User: What surface does this antibody Fv cover on the carrier domain of Dhc3, the highly reducing polyketide synthase from Alternaria cinerariae?

Advisor: It covers a patch of helices and connecting loops, where exposed leucines lie among acidic and polar side chains. The structures and binding changes discussed here all come from computation, not from measurement.

User: These are the sequences.

Target: EAVSIITDALVHKTAEILLMPVSEVDPSRPMYRYGVDSLVALEVRNWIARELQANMALLEILTAVPMREFAEKIAEKS

Starting design: VH: QVQLVQSGAEVKKPGASVKVSCETSGYTFSRSAISWVRQAPGHGLEWMGWINVRSGLTNYAQKLQGRVTMTTDTSTSTAYMELRSLRSDDTAVYYCARGEPGRSYAAYWGQGTLVTVSS VL: DIQMTQSPSSVSASVGDRVTITCRASQGILNFLAWFQHKPGKAPKLLIYAADNLESGVPSRFSGSGSGTDFTLTISSLQPEDFATYYCQQRHSLSLTFGQGTRLEIK

In silico complex, binder last:
């Protein structure tokens, strides 16, 4: 479903941004727990807008848990 | 071994401009944000602004709006900070800094550039 | 802008002492806080990121704690090289403000 696809994209983007194995990304953990801050969140927001066609606030990105619920919000707004 | 190497010290008169360079190596330049921080004698660290290399997006400290411009040149992996209409209280050591990929917390710093503004 | 207030402004301590420095944000910043060490003539050095994560290469005597508005840097047993000025910086907003600094001096 669209939510599962978006969740997988978020996991892979997180892994890409952090230069870590996809298997080490915990989708139940918010991005700020990996050390993502507002500047990195801005890159994620721009990627979401461009590739997933949704406009998300920086705080929503930083605090989103679990990634599946965040993916639901992205799907609603695209 | 991320390295940030800044241009040399400058002496300027009030009203002039200064442009400090920050050449980076060791990680992909286009996937980073570069922050600029200064410290005037007897004062603490002051954040000036940042530039996202890939998008060109910038954000400047409110007190510097209208006087500062931050740019990058990806062909030379160099960031620039230009401060215009210099005043004596702009005398400071200017630093560039960047983080690890995915973390913009400033783990890597240039050596600093002293800019002296005197009549 | 989010204001960061450090205390104390200075600390006088001896080698071997335990030192605690605090940083208070004017609004909630989750864990988006960094601690830096700054010595005259050198670039600042990142010690702690995301409130409690020790940066690679930083001695384990340094630790950070806190979330929301109140944050603490602790040095468990001071060494001669730890005498410096310490700054917190918030990264919750896009305007990355520093605290005013805490100078740690030899007693």
């Amino acid at each position: 479903e669209a939510v599962s696809i978006i969740t997988d994209a978020l996991v892979h983007k997180t892994a890409e941004i952090l230069l870590m194995p996809v298997s080490e990304v915990d989708p139940s953990r918010p991005m700020y727990r990996y050390g993502v801050d507002s500047l990195v969140a801005l890159e994620v927001r721009n990627w979401i807008a461009r590739e997933l066609q949704a406009n998300m606030a920086l705080l929503e990105i930083l605090t989103a848990v679990p990634m599946r619920e965040f993916a639901e919000k992205i799907a609603e707004k695209s | 071994q991320v390295q940030l190497v800044q241009s040399g010290a400058e002496v300027k008169k009030p009203g002039a401009s200064v442009k400090v360079s920050c050449e980076t190596s060791g990680y992909t330049f286009s996937r980073s944000a570069i922050s600029w921080v200064r410290q005037a004698p007897g004062h603490g660290l002051e954040w000036m602004g940042w530039i996202n290399v890939r998008s060109g997006l910038t954000n400047y400290a409110q007190k510097l709006q209208g006087r500062v411009t931050m740019t990058t040149d990806t062909s030379t992996s160099t960031a620039y900070m230009e401060l215009r209409s210099l005043r004596s209280d702009d005398t400071a050591v200017y630093y560039c800094a960047r983080g690890e990929p995915g973390r913009s917390y400033a783990a890597y710093w240039g050596q600093g550039t002293l800019v002296t503004v005197s009549s | 802008d989010i204001q960061m207030t450090q205390s104390p402004s200075s600390v006088s301590a001896s080698v071997g002492d335990r030192v605690t420095i605090t940083c208070r944000a004017s609004q909630g910043i989750l864990n988006f806080l960094a601690w830096f060490q700054h010595k005259p003539g050198k670039a600042p050095k990142l010690l702690i990121y995301a409130a409690d994560n020790l940066e690679s290469g930083v001695p384990s005597r340094f630790s950070g704690s806190g979330s929301g508005t109140d944050f603490t840097l602790t040095i468990s047993s001071l060494q001669p090289e730890d005498f410096a000025t310490y700054y917190c910086q918030q990264r919750h907003s896009l305007s990355l403000t520093f605290g005013q600094g805490t100078r740690l001096e030899i007693k």

Where do they meet?

Advisor: H: marks the binder's heavy chain and L: its light chain, each numbered sequentially, and target residues have no prefix. H:S104 and L:R91 converge on D37, while H:W50, H:L57, L:L94 and L:L96 gather around L39 and L42. To the sides, L:N31 and L:F32 meet Y32, and H:P101 meets L19.

User: The first round tries H:N52G. What happens?

Advisor: H:N52, in CDR-H2, hydrogen-bonds to E43. Without it, predicted affinity stays about level. Glycine makes no lasting contact, so that bond seems to be worth little, perhaps because water satisfies E43 just as well. The starting design remains the current lead.

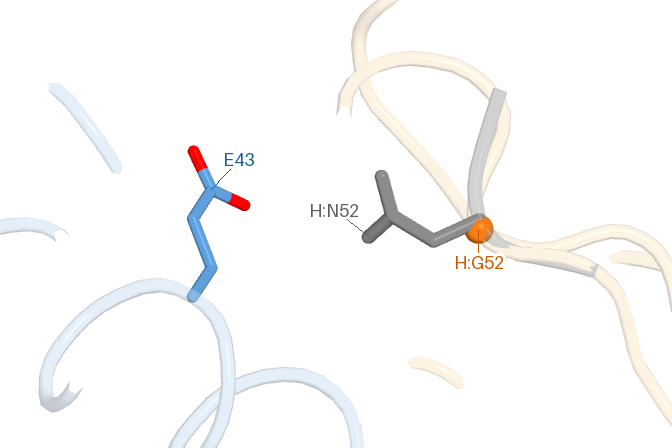
H:N52G beside E43, with the old side chain in gray, the new residue in orange and the target in blue. Only one of the repeated predictions is pictured each time, with dashes for its possible hydrogen bonds; the text counts only contacts that most of the models share.

User: What about L:L30M + L:F32L?

Advisor: In CDR-L1, L:L30 grazes L59 and T63, and L:F32 rests against Y32, D37 and L62. Computed binding goes up sharply, making this the current lead. Methionine reaches across Y32, L59, L62 and T63, while the new leucine keeps D37 and L62 but leaves Y32. Either wider hydrophobic coverage or relief from a bulky ring could be responsible.

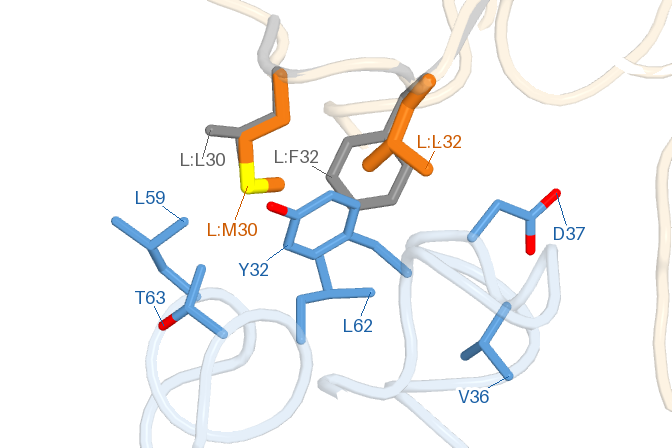
L:L30M + L:F32L with Y32, D37, L59, L62 and T63.

User: How does H:S104F + L:R91M fare?

Advisor: H:S104, in CDR-H3, hydrogen-bonds to D37 and touches L39. L:R91, in CDR-L3, forms a salt bridge with D37 and hydrogen-bonds to S38. The pair is predicted to diminish binding severely and is dropped. No reliable pose emerges, so the new contacts are unknown, but neither hydrophobic side chain can offer the D37 carboxylate a polar partner.

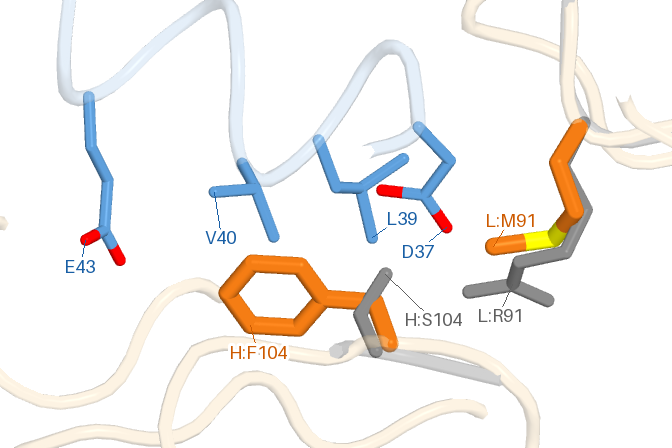
H:S104F + L:R91M laid onto the earlier design's pose, near D37, L39, V40 and E43.

User: And H:G102L + L:L94T?

Advisor: H:G102 makes a backbone hydrogen bond with I17, and L:L94 nestles against S38, L39, L42 and L58. Predicted affinity decreases greatly, so the current lead stands. The new leucine meets L18 and L19, but threonine retains only L42, and H:Y105 loses contact with G35. Thinner hydrophobic packing at L:94 is a plausible cause, though the swaps are not separated.

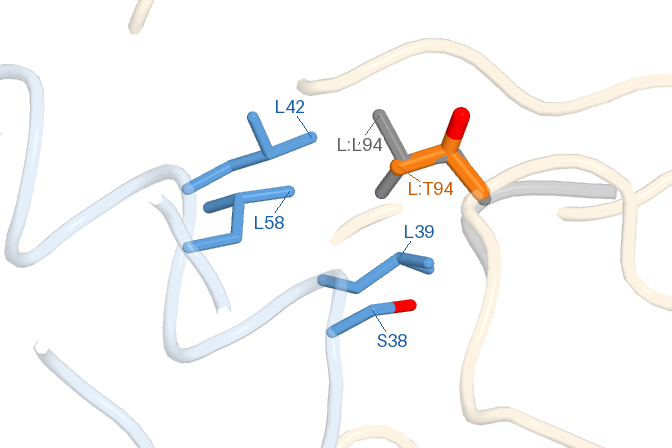
L:L94T with S38, L39, L42 and L58.

User: Next comes L:H92E + L:L94V.

Advisor: L:H92 only brushes S38 and L59, while L:L94 has its seat among the target's leucines. Computed binding goes down steeply, and neither swap is kept. Glutamate stays marginal, and valine, like threonine, holds only L42. A short, branched side chain probably cannot span this patch, although the added charge may also matter.

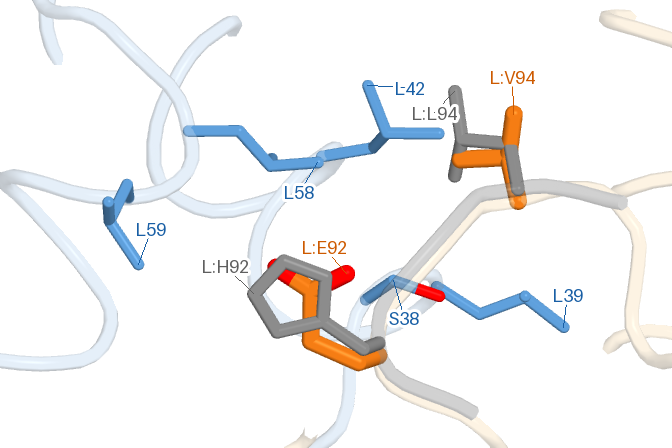
L:H92E + L:L94V with S38, L39, L42, L58 and L59.

User: What does H:S104Q + L:R91Y do?

Advisor: It replaces the serine and arginine that hold D37. Predicted affinity decreases drastically, and the pair is discarded. Again the complex cannot be placed with confidence. Both newcomers can donate hydrogen bonds, which suggests that polarity alone is insufficient and that the serine's small size, the arginine's charge or both are needed.

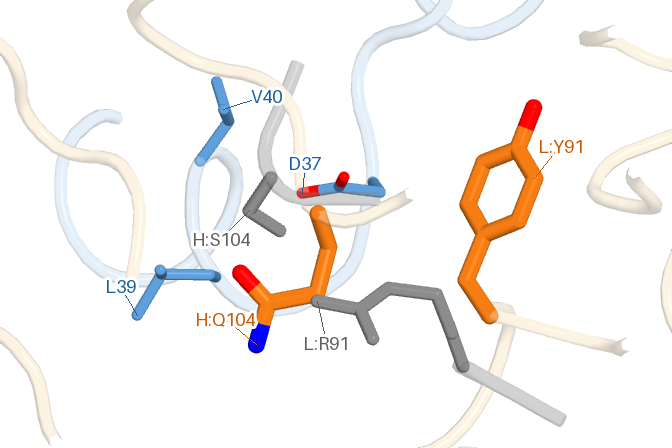
H:S104Q + L:R91Y near D37, L39 and V40.

User: How about H:G102P + L:A50S?

Advisor: H:G102 has its backbone bond to I17, and L:A50, in CDR-L2, skims G35. Together the swaps are predicted to boost binding, and both enter the current lead. Proline lies against L18 and L19, while serine still skims G35. H:R54 gains a salt bridge with E43, as H:P101 lets go of L19 and H:Y105 loosens from G35. Proline may stiffen the loop while covering the leucines, but its share is not isolated.

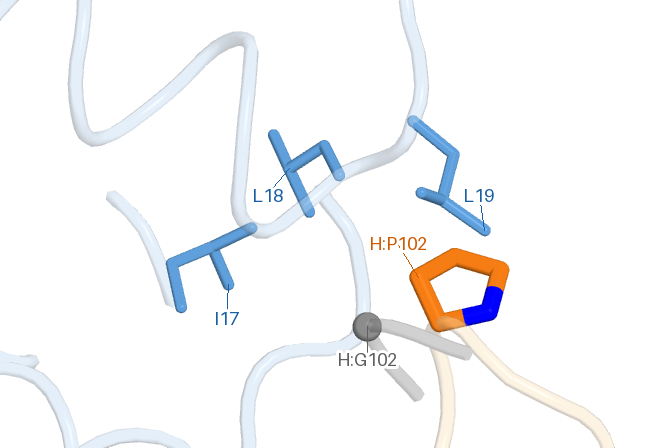
H:G102P with I17, L18 and L19.

User: What if L:M30L restores the original residue?

Advisor: L:M30 spans Y32, L59, L62 and T63. With the reversal, computed binding goes up, and it is carried forward. Leucine touches only Y32 and T63, so contacts do not explain the gain, though it may pay less than flexible methionine to settle into place. This points to L:F32L as the source of the second round's improvement, with the caveat that the background has since changed.

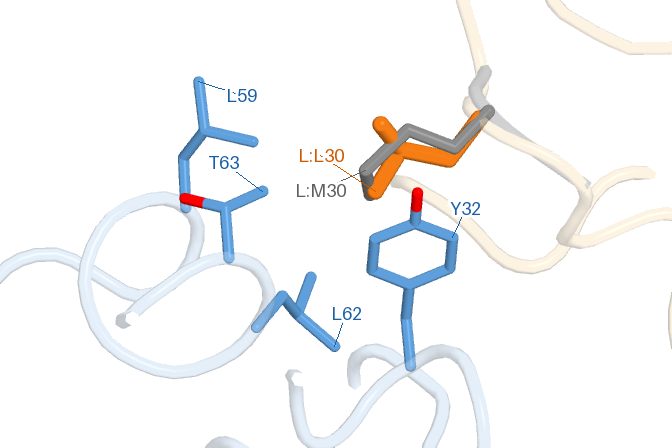
L:M30L with Y32, L59, L62 and T63.

User: What comes of L:S93D?

Advisor: L:S93 forms a backbone hydrogen bond to S38. Predicted affinity is essentially unchanged, as is the current lead. Aspartate keeps the bond, as expected if the side chain plays little part in it.

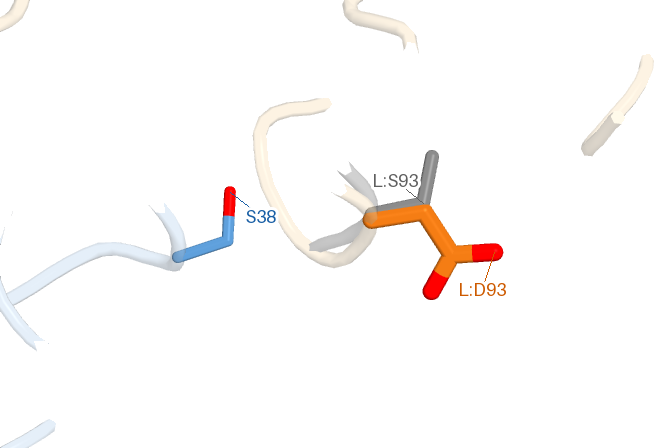
L:S93D beside S38.

User: And H:S104G by itself?

Advisor: The serine bonds to D37 and leans on L39. Computed binding goes down, so serine stays. Glycine hardly reaches D37, and the bonding around S38 rearranges, with L:R91 and L:S93 giving up hydrogen bonds and L:H92 gaining one. The hydroxyl appears both to satisfy D37 and to keep its neighbors aligned.

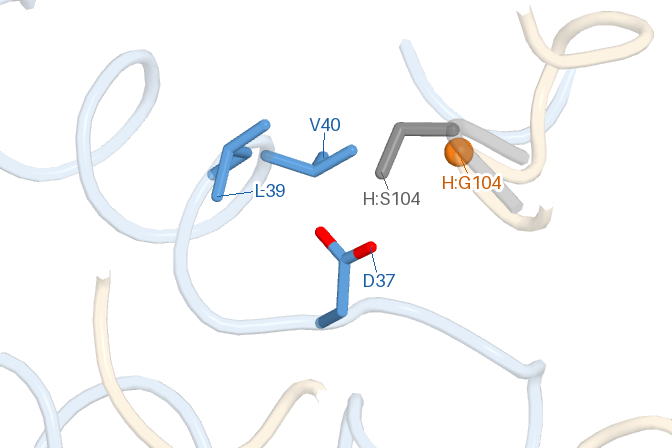
H:S104G with D37, L39 and V40.

User: Where does L:N31W + L:L32V lead?

Advisor: L:N31 sits against Y32, and L:L32 against D37 and L62. The combination is predicted to diminish binding strongly and is set aside. Tryptophan still meets Y32, but valine falls short of L62, which L:H92 picks up. L:L30 also loses Y32, and H:P102 loses L19. The large ring may crowd the loop, or valine may leave a gap.

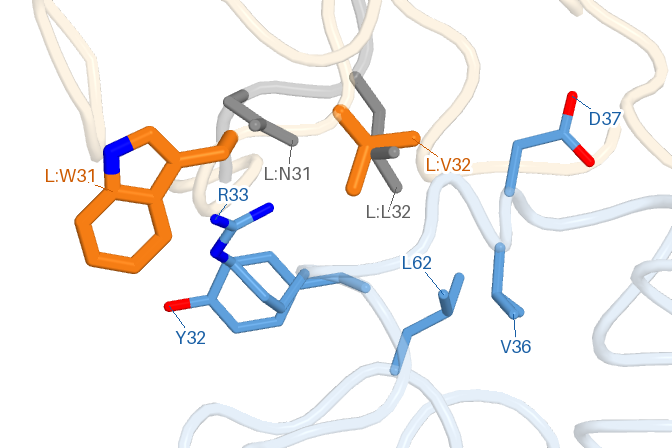
L:N31W + L:L32V with Y32, R33, V36, D37 and L62.

User: What is the effect of H:R103D?

Advisor: H:R103 makes only glancing contact with G35. Predicted affinity decreases by a wide margin, and arginine is retained. Aspartate finds no stable partner and the pose shifts, taking H:P102 off L19 and both H:S104 and L:L94 off L39. Reversing a charge near a surface bearing D37 and other acids may cause repulsion, or arginine may support the loop's shape.

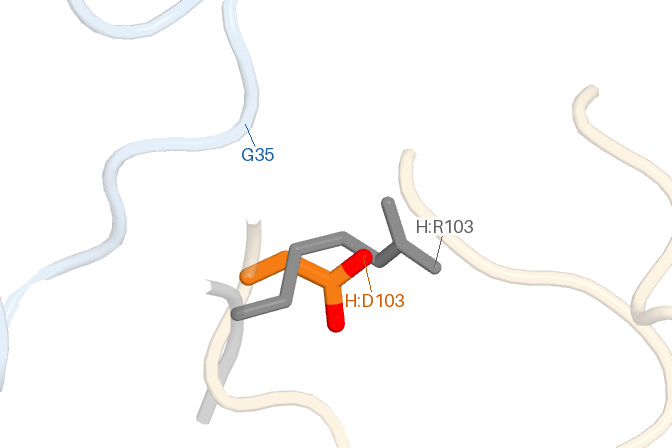
H:R103D near G35.

User: How does L:L94Y turn out?

Advisor: The leucine contacts S38, L39, L42 and L58. Computed binding goes down heavily, leaving the current lead in place. Tyrosine keeps S38, L42 and L58 but misses L39, and new contacts from L:L30 and L:H92 to L62 do not compensate. This lone swap shows that the position matters in itself. Since threonine and valine also miss L39, shape probably counts for more than size.

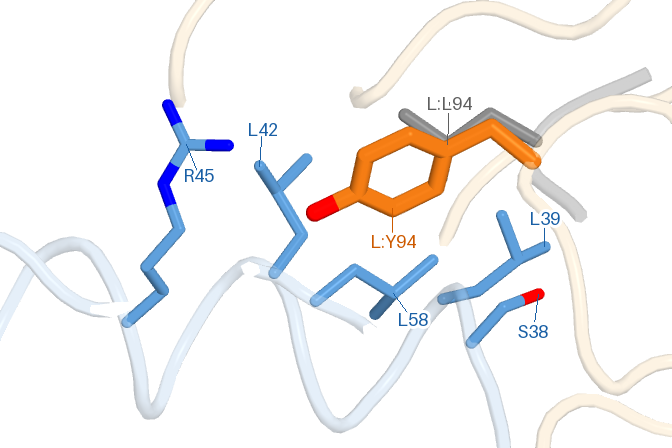
L:L94Y with S38, L39, L42, R45 and L58.

User: What about H:R31F, in CDR-H1?

Advisor: H:R31 lies at the fringe, just brushing E16 and L19. The swap is predicted to diminish binding and is not adopted. Phenylalanine does settle against L18 and L19, so added contact is no guarantee. Arginine's attraction to E16 may be worth more than that packing.

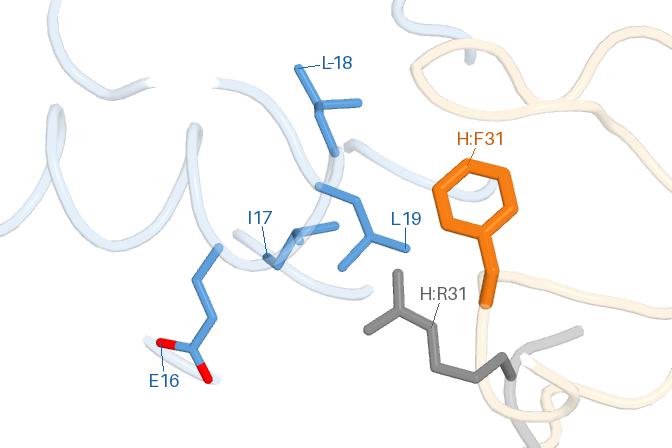
H:R31F with E16, I17, L18 and L19.

User: And H:Y105N + L:S93G?

Advisor: H:Y105 now lightly touches G35 and D37, and L:S93 has its backbone bond to S38. Predicted affinity decreases sharply, so both originals stay. Glycine preserves the bond and asparagine grazes D37, but L:L94 slips off S38 and L39, and H:R54 comes near the like charge of K13. Glycine may loosen CDR-L3, or the missing ring may leave CDR-H3 less supported.

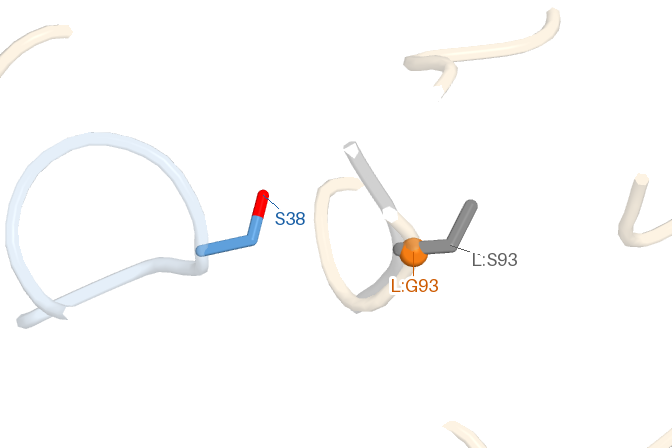
L:S93G beside S38.

User: What happens with L:H92W?

Advisor: The histidine has only faint contact with S38 and L59. Computed binding holds roughly steady, and the current lead is unaltered. Tryptophan grazes the same residues, suggesting that this position has room for bulk but makes little use of it.

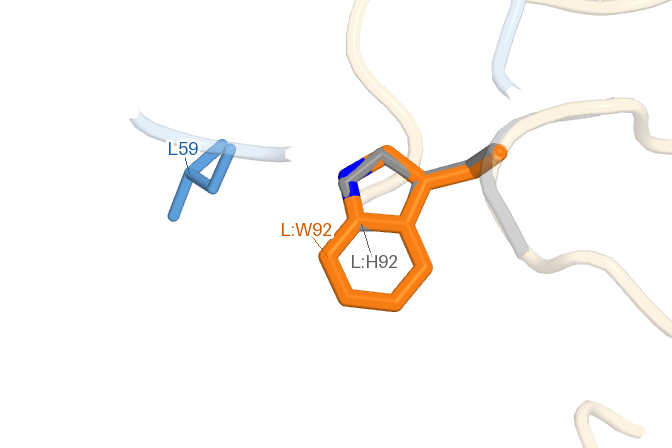
L:H92W near L59.

User: How does L:S50V + L:L94P do?

Advisor: L:S50 skims G35, and L:L94 fits against S38, L39, L42 and L58. Computed binding goes down a long way, and the pair is rejected. Valine only brushes Y32 and G35, while proline keeps the leucine's partners except L39. That loss echoes the other replacements at L:94 and is the likelier cause, though valine is not tested alone.

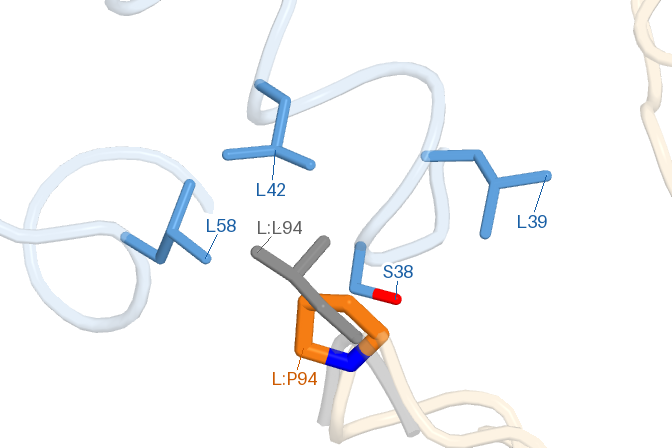
L:L94P with S38, L39, L42 and L58.

User: Which design is best overall?

Advisor: It is the one from the eighth round, which differs from the start by H:G102P + L:F32L + L:A50S. Its predicted affinity is far higher than the starting design's, and its interface is modelled with confidence.

Final design: VH: QVQLVQSGAEVKKPGASVKVSCETSGYTFSRSAISWVRQAPGHGLEWMGWINVRSGLTNYAQKLQGRVTMTTDTSTSTAYMELRSLRSDDTAVYYCARGEPPRSYAAYWGQGTLVTVSS VL: DIQMTQSPSSVSASVGDRVTITCRASQGILNLLAWFQHKPGKAPKLLIYSADNLESGVPSRFSGSGSGTDFTLTISSLQPEDFATYYCQQRHSLSLTFGQGTRLEIK

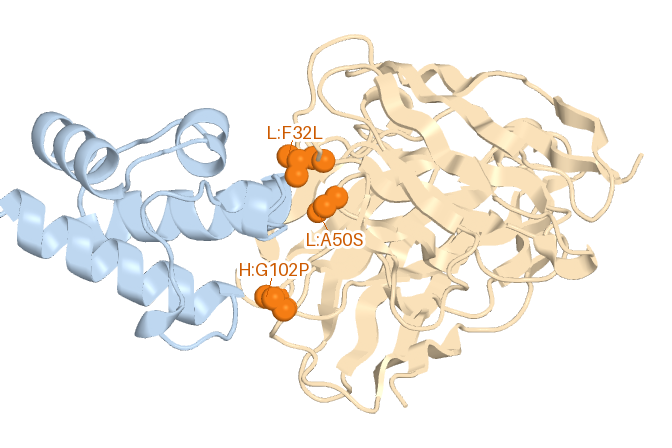
The whole final complex, with the target in pale blue, the binder in pale orange and the side chains that differ from the start as orange spheres.

User: So what does this target want from a binder?

Advisor: The predictions favor a polar center with closely fitted hydrophobic side chains around it. D37 is best met by a small hydrogen-bond donor at H:104 and an arginine at L:91, although that arginine is only ever changed alongside the serine. S38 takes backbone hydrogen bonds from CDR-L3. The patch of L39, L42 and L58 favors leucine at L:94, with H:W50, H:L57 and L:L96 as untested neighbors in the packing.

On the flanks, the predictions favor leucines at L:30 and L:32, facing Y32, T63 and L62, and proline at H:102 against L18 and L19, tested together with serine at L:50. Arginines at H:31 and H:103 are worth keeping despite their sparse contacts. H:52, L:92 and L:93 each tolerate the single swap tried there.

What the predictions disfavor is bulky, uncharged replacement of the pair holding D37, an acid at H:103, and changes that pull L:94 away from L39.